Nanobody mutants against ribosomal protein bS20

The target is small ribosomal subunit protein bS20 from Anaplasma marginale: MPNHSSAKKMVRVIKERTFSNRVRKSRVRNSVKKFLAVLESKGHLEDAVTAFRAAESNIHKCVNKGVMHRNTAARKVKSLAAKLKAFDLSLQGTST

The starting nanobody, numbered sequentially along its chain: EVQLVESGGGLVQAGGSLRLSCVASGIELSDRYNAWYRQPPGNERDWVATIFLKLLNYADSVKGRFTVSRDNAKNTLYLQMNSLEPEDTATYYCWDIDNDIWGQGTLVTVSS

Co-folded model of the target and the binder:
Amino acid sequence: MPNHSSAKKMVRVIKERTFSNRVRKSRVRNSVKKFLAVLESKGHLEDAVTAFRAAESNIHKCVNKGVMHRNTAARKVKSLAAKLKAFDLSLQGTST
Amino acid sequence: EVQLVESGGGLVQAGGSLRLSCVASGIELSDRYNAWYRQPPGNERDWVATIFLKLLNYADSVKGRFTVSRDNAKNTLYLQMNSLEPEDTATYYCWDIDNDIWGQGTLVTVSS
């Protein structure tokens, strides 16, 4: 039977890219969920910072791989950064 | 009007060092989310480093070699690049996410 390896390789490469993109998107959703959970539970600032860094890294990786448009990533990071800043302030300067 | 101006790029041999500057006007950089990106020739922009408040983060490919910092008095963002490799050849851009503003870029060429 004639070799169809070029077509099979193309299909496999497309499937691997689609799976990888789904994994990258899932990592963003999960890391954002974890970050928000730390904020909601009023956890330690250190834990919130660690979760923020993980979400940030996952978002930038999506932009680098063309999975997420730069403007979408900007909005997501801006939202998370604002929440972390507000959380930090609530721990330091909450007035009565 | 808000502007970001990168400088400090140039030609350097592998193993060398450069320090890039990004001077902001029309905004204050302190406590903002700022980032360095780079665009290798013929490729898409890649994330390099971020600074937010006192928090620093780096892409795996530059961790341990690059250091981002900010001088609030000079309203300037820096990227110290050590142990440069040919793969680091790119146009480097600074980005302010709050205003969604990019600089014009500064070219870094690392020869082997």

All structures and binding outcomes here are computed predictions, untested by experiment.

The first mutant has serine in place of Tyr33 in CDR1 and methionine in place of Asp98 in CDR3. Tyr33 lies against the target's Phe52, Glu56 and Val77 and hydrogen bonds to Glu56 and His60, while the backbone of Asp98 bonds to target Lys78. Edited this way, the binder is predicted to bind less strongly, so the start remains the baseline. No reliable pose emerges. Serine is probably too short to stand in for tyrosine, though either mutation could be responsible.

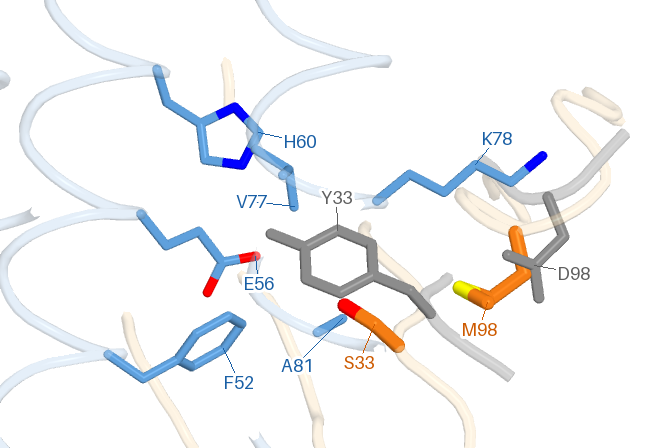
Serine at 33 and methionine at 98 near target Glu56, His60 and Lys78, with old side chains gray, new ones orange and target residues blue. Only one of the repeated predictions is pictured each time, with dashes for its possible hydrogen bonds; the text goes by what most predictions agree on, which may be fewer bonds.

Next, CDR2 takes phenylalanine in place of Leu55, which touches target Val49, and threonine in place of Leu56, whose backbone bonds to target Arg53. The pair strongly favors binding in the prediction and becomes the baseline. Phe55 reaches the target's Leu84 as well as Val49, and Thr56 keeps the backbone bond. Binder Lys54 gains a salt bridge to target Asp88, although the binder's Tyr33 and Phe52 lose some packing. The larger ring plausibly covers the hydrophobic patch better, but its effect cannot be separated from the threonine's.

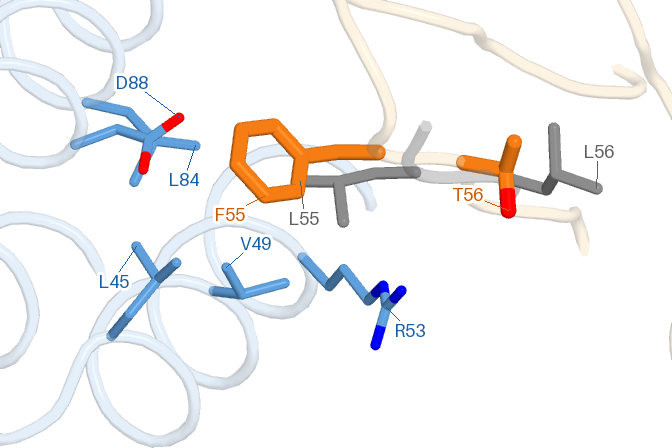
Phenylalanine at 55 and threonine at 56 with target Val49, Arg53 and Leu84.

Glutamate goes in place of Asp31, which grazes target Lys85, and glutamine in place of Asn57, which rests on target Arg53 and bonds to its backbone and to Glu56. From what the model says, this likely diminishes binding greatly. Glu31 forms a salt bridge with Lys85, but Gln57 keeps only the Arg53 contacts, and the bridge from binder Lys54 to Asp88 disappears. The longer amide may be poorly placed to reach Glu56, and the new charge pair evidently does not compensate.

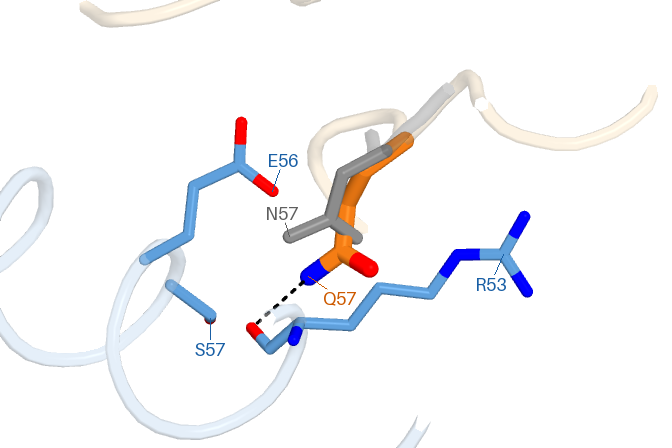
Glutamine at 57 with target Arg53, Glu56 and Ser57.

This mutant carries arginine in place of Lys54, the partner of target Asp88, and glutamine in place of Ile97, which now touches target Ala74. Binding is expected to increase relative to the baseline, and both mutations are carried forward. Arg54 keeps the salt bridge, Gln97 lies against target Lys78, and binder Asn57 adds a hydrogen bond to target Ser57. The binder's Trp47 loses its backbone bond to Asn64, and its Trp95 leaves Arg70. Arginine may grip the carboxylate better, and glutamine may suit a lysine neighbor, but neither is tested alone.

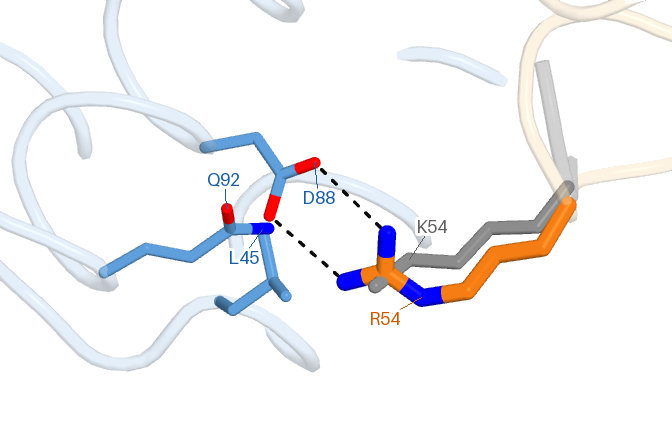
Arginine at 54 with target Leu45, Asp88 and Gln92.

Phenylalanine goes in place of Tyr33, which bonds to target Glu56 and touches Val77, and proline in place of the binder's Phe52, which covers target Ala81, Leu84 and Lys85. With these mutations the binder is predicted to bind far less strongly. The model cannot place it with confidence. Phenylalanine lacks the hydroxyl for Glu56, while proline removes a broad nonpolar surface and may distort CDR2.

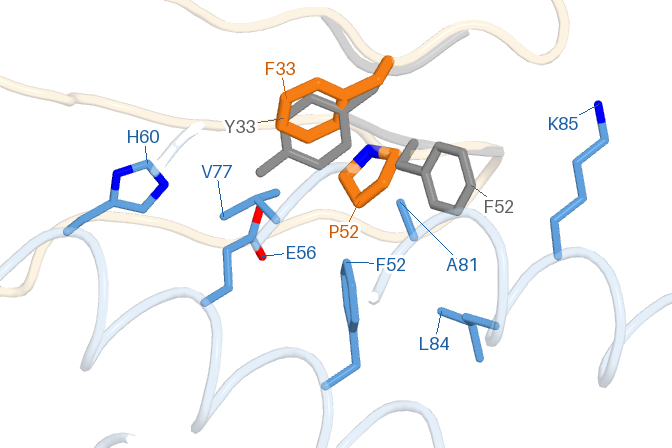
Phenylalanine at 33 and proline at 52, laid onto the earlier design's pose, near target Glu56, Val77 and Leu84.

CDR2 now receives lysine in place of Phe55, phenylalanine in place of Asn57 and glutamine in place of Tyr58. Phe55 sits on the target's Leu45, Val49 and Leu84, Asn57 bonds to its Arg53, Glu56 and Ser57, and Tyr58 only brushes Ser57. The combination heavily disfavors predicted binding and yields no dependable pose. A charge facing the hydrophobic patch and a ring facing the polar one are both likely mismatches.

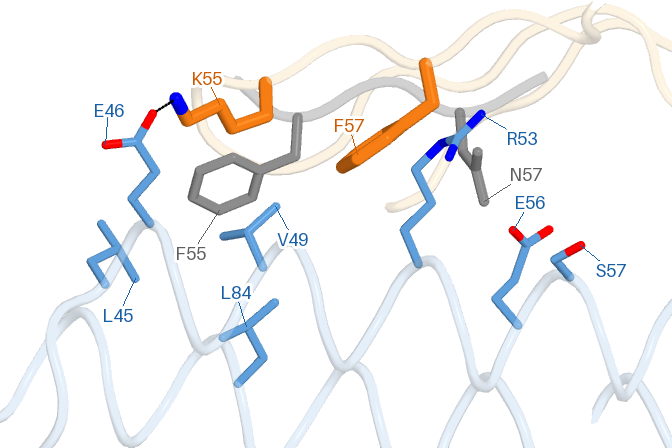
Phenylalanine at 57 and lysine at 55 with target Val49, Arg53, Glu56 and Leu84.

Tryptophan in place of Tyr33, a hydrogen bond partner of target Glu56, comes with isoleucine in place of Phe55, which spans target Leu45, Val49 and Leu84. According to the model, binding likely falls sharply. The binder's position is uncertain. The indole may not reproduce tyrosine's bond, and isoleucine may be too short to span the patch.

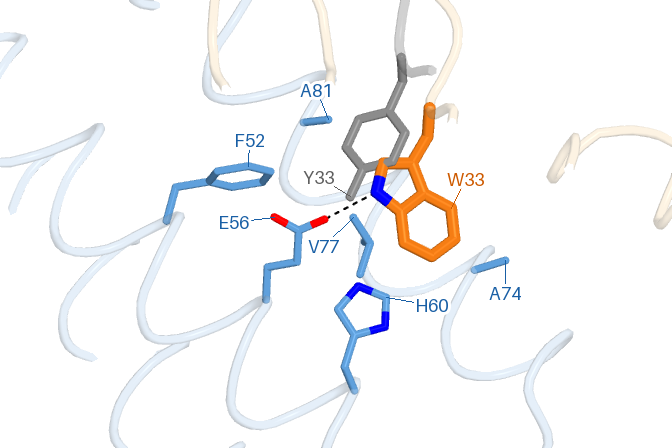
Tryptophan at 33 with target Phe52, Glu56, His60 and Val77.

Another mutant puts tyrosine in place of Arg54, which pairs with target Asp88, and tryptophan in place of Phe55 on the same hydrophobic patch. Binding is expected to decrease from the baseline. Tyr54 makes a hydrogen bond to Asp88, and Trp55 touches Val49, Leu84 and Asp88 but misses Leu45. Binder Asp60 also loses its salt bridge to target Lys61. Weaker charge pairing and an altered ring fit could each account for the drop.

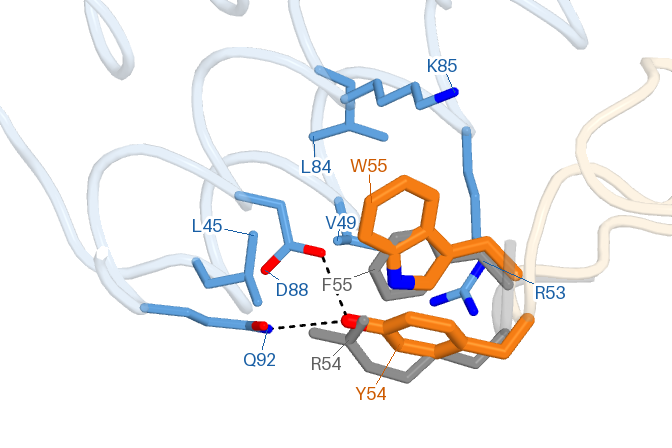
Tryptophan at 55 and tyrosine at 54 with target Leu45, Val49, Leu84 and Asp88.

Here the binder has leucine in place of Tyr33, methionine in place of Phe52 and isoleucine in place of Asn57. Tyr33 and Asn57 both bond to target Glu56, and Phe52 lies over target Ala81, Leu84 and Lys85. So edited, it should bind far less strongly, by the prediction. No credible pose is found. Neither leucine nor isoleucine can hydrogen bond through its side chain, which probably leaves Glu56 short of partners and says little about the methionine.

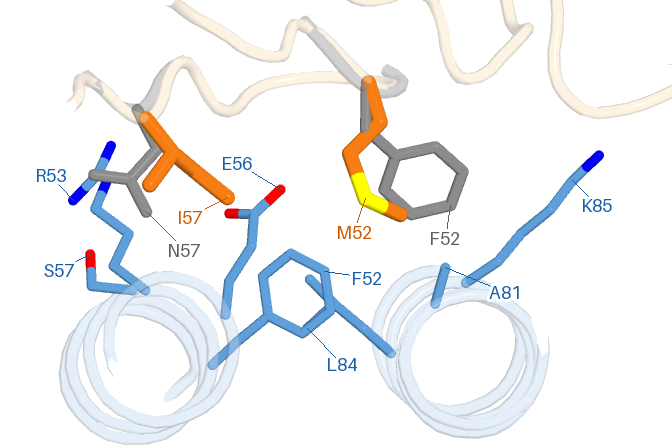
Isoleucine at 57 and methionine at 52, laid onto the earlier design's pose, near target Arg53, Glu56 and Leu84.

Isoleucine in place of the binder's Phe52 is combined with tyrosine in place of Phe55 and arginine in place of Asn57. Both phenylalanines touch target Leu84, and Asn57 bonds to target Arg53, Glu56 and Ser57. These CDR2 mutations greatly disfavor modelled binding, and the pose is unresolved. Arginine could pair with Glu56 in principle, but it may be too long here and would bring positive charge beside Arg53. The other two mutations may also disturb packing.

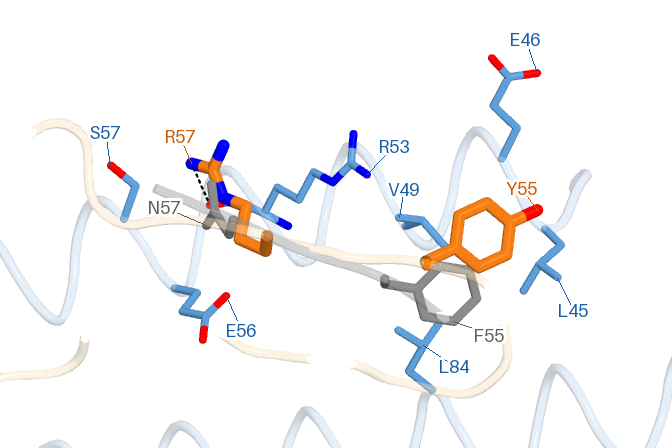
Arginine at 57 and tyrosine at 55 with target Val49, Arg53, Glu56 and Leu84.

The next mutant has glycine in place of Asp31, leucine in place of Phe52 and serine in place of Asn99. Of these binder residues only Phe52 has steady contacts, with target Ala81, Leu84 and Lys85. The model indicates that binding is likely enhanced, and this becomes the baseline. Leu52 keeps those contacts and adds the target's Phe52, the Gly31 backbone bonds to Lys85, and binder Leu53 and Phe55 settle against Asp88. Ser99 makes no lasting contact. A compact leucine and a flexible glycine may let the loops sit closer, though the credit cannot be divided.

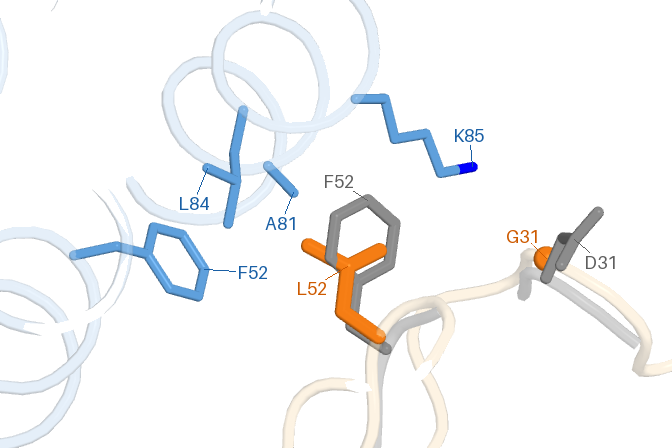
Leucine at 52 and glycine at 31 with target Phe52, Ala81, Leu84 and Lys85.

Tryptophan again goes in place of Tyr33, which contacts target Glu56 and Val77, now with methionine in place of Leu53, which rests on target Lys85 and Asp88. Binding is expected to fall far below the baseline. Met53 keeps the leucine's contacts, but Trp33 lies on Val77 and Lys78 with no bond to Glu56, and binder Leu52 loses Leu84. The bulky indole is the likelier cause.

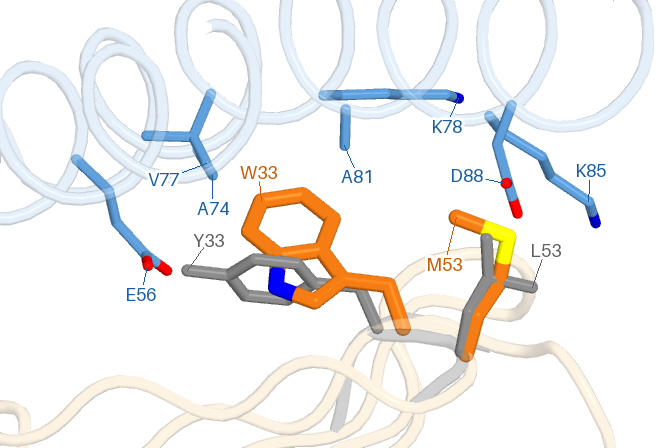
Tryptophan at 33 and methionine at 53 with target Glu56, Val77, Lys78, Lys85 and Asp88.

Glycine goes in place of Arg32, which just skims target Lys85, and asparagine in place of Leu52, which touches the target's Phe52, Ala81, Leu84 and Lys85. This binder is predicted to bind much less strongly, and has no trustworthy pose. An amide probably suits that largely nonpolar surface poorly, and a second consecutive glycine may loosen CDR1.

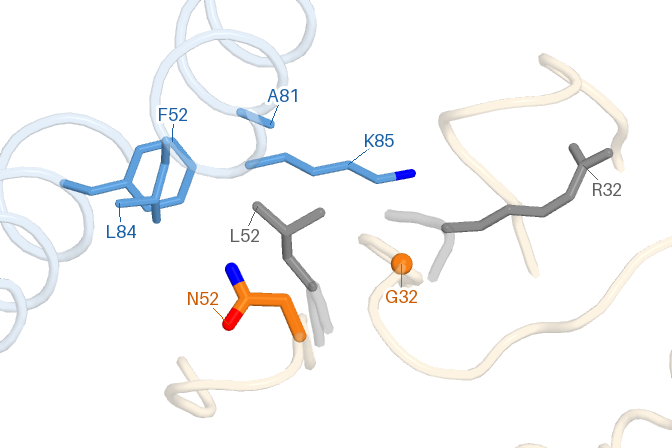
Asparagine at 52 and glycine at 32 with target Phe52, Ala81, Leu84 and Lys85.

Tyrosine in place of Leu52, on that same surface, is paired with valine in place of Gln97, beside target Lys78. The pair disfavors binding in the calculation. Val97 touches target Ala74 and Lys78. Tyr52 bonds to the backbone of Ala81 but lacks leucine's contacts with the target's Phe52 and Leu84. Binder Gly31 loses its bond to Lys85, and Leu53 and Phe55 leave Asp88, suggesting that the larger ring pushes the loops outward.

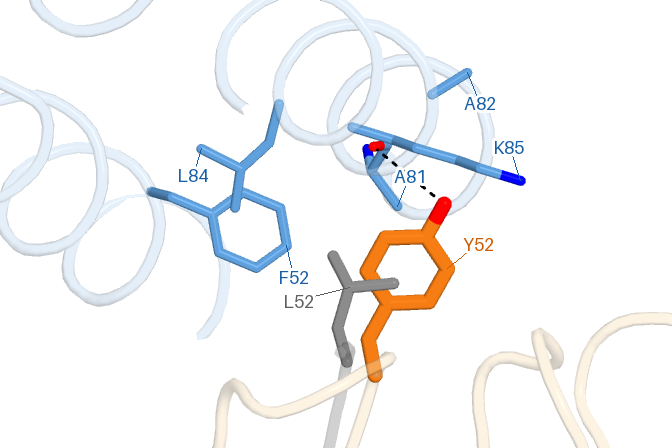
Tyrosine at 52 with target Phe52, Ala81, Leu84 and Lys85.

Phenylalanine in place of Tyr33 comes with glutamate in place of Thr56 and threonine in place of Asp98. Tyr33 bonds to target Glu56, the Thr56 backbone bonds to target Arg53, and Asp98 hardly reaches target Lys78. From what the model says, binding likely diminishes greatly. Phe33 still lies against the target's Glu56 and Val77, but without the hydrogen bond. The new glutamate keeps the backbone bond, Thr98 has no steady contact, and binder Phe55 slips off Leu84. The missing hydroxyl is a plausible cause, though it is not isolated.

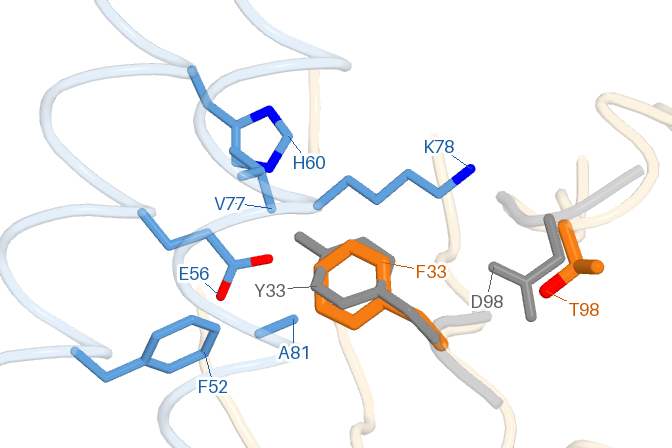
Phenylalanine at 33 and threonine at 98 with target Glu56, Val77 and Lys78.

Leucine goes in place of Asn57, which bonds to target Arg53, Glu56 and Ser57, and threonine in place of Tyr58, at the fringe of Ser57. Binding is expected to drop steeply from the baseline, and no pose is convincing. Leucine is close to asparagine in size, which points to the loss of the amide's hydrogen bonds, although Tyr58 may also support the loop.

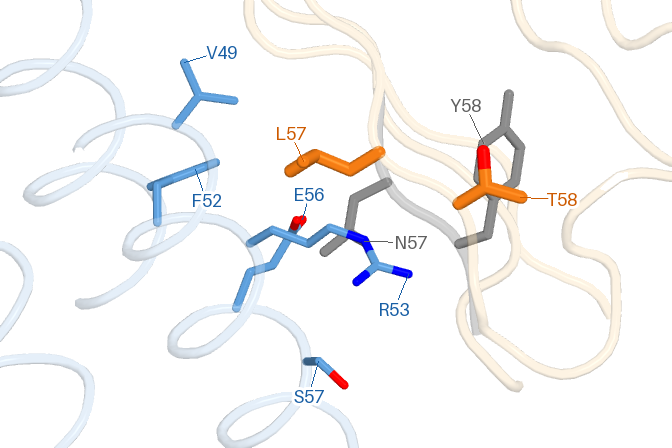
Leucine at 57 and threonine at 58 with target Arg53, Glu56 and Ser57.

Asparagine in place of Thr50, which bonds to target Glu56, is joined by arginine in place of Leu52, which covers the target's Phe52, Ala81, Leu84 and Lys85. With these mutations the binder is predicted to bind far less strongly. The model does not settle on a pose. Arginine would put a positive charge on a nonpolar surface next to Lys85, and asparagine may not match threonine's bonding geometry.

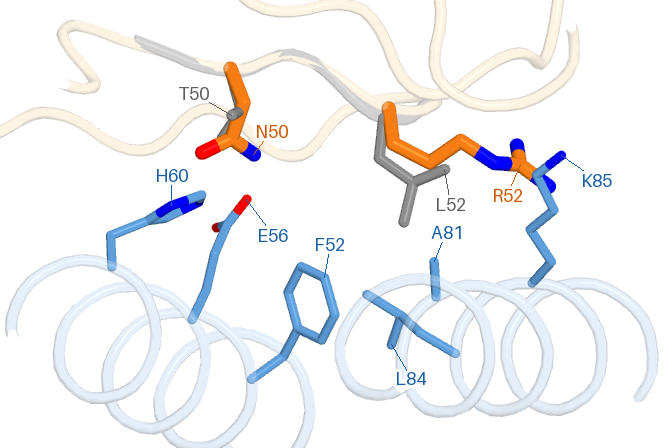
Arginine at 52 and asparagine at 50, laid onto the earlier design's pose, near target Phe52, Glu56, Leu84 and Lys85.

The best design overall carries Gly31, Leu52, Arg54, Phe55, Thr56, Gln97 and Ser99. It has a confidently modelled interface and is predicted to bind far better than the start: EVQLVESGGGLVQAGGSLRLSCVASGIELSGRYNAWYRQPPGNERDWVATILLRFTNYADSVKGRFTVSRDNAKNTLYLQMNSLEPEDTATYYCWDQDSDIWGQGTLVTVSS

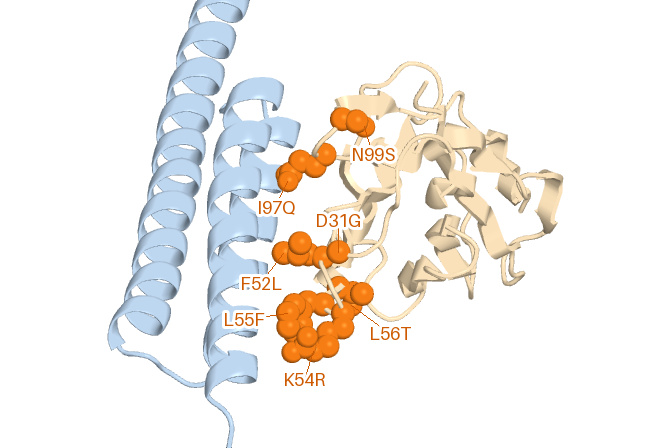
The whole final complex, with the target pale blue, the binder pale orange and side chains that differ from the start as orange spheres.

The predictions favor a binder that meets this helical target mainly through CDR2, with help from CDR1. The target's Glu56 calls for well-placed hydrogen bond donors, supplied by binder Tyr33, Thr50 and Asn57, the last also bonding to the Arg53 backbone and Ser57. Every mutant that changes one of these has poorer predicted binding, though always alongside other mutations. The target's nonpolar surface is best served by leucine at binder position 52, over Phe52, Ala81 and Leu84, and phenylalanine at 55, over Leu45, Val49 and Leu84.

Around this core, the predictions favor a positive side chain at binder position 54 for target Asp88. The best design also has backbone bonds from Gly31 to target Lys85 and from Thr56 to target Arg53, Leu53 against target Lys85 and Asp88, and Gln97 against target Lys78. In the framework, Trp47 rests on target Ser57 and His60, and Asp60 pairs with target Lys61. The predictions argue against removing the hydroxyl at binder position 33, lengthening the amide at 57 or making it hydrophobic, placing polar or charged groups at 52 or 55, and enlarging the ring at 33 or 55.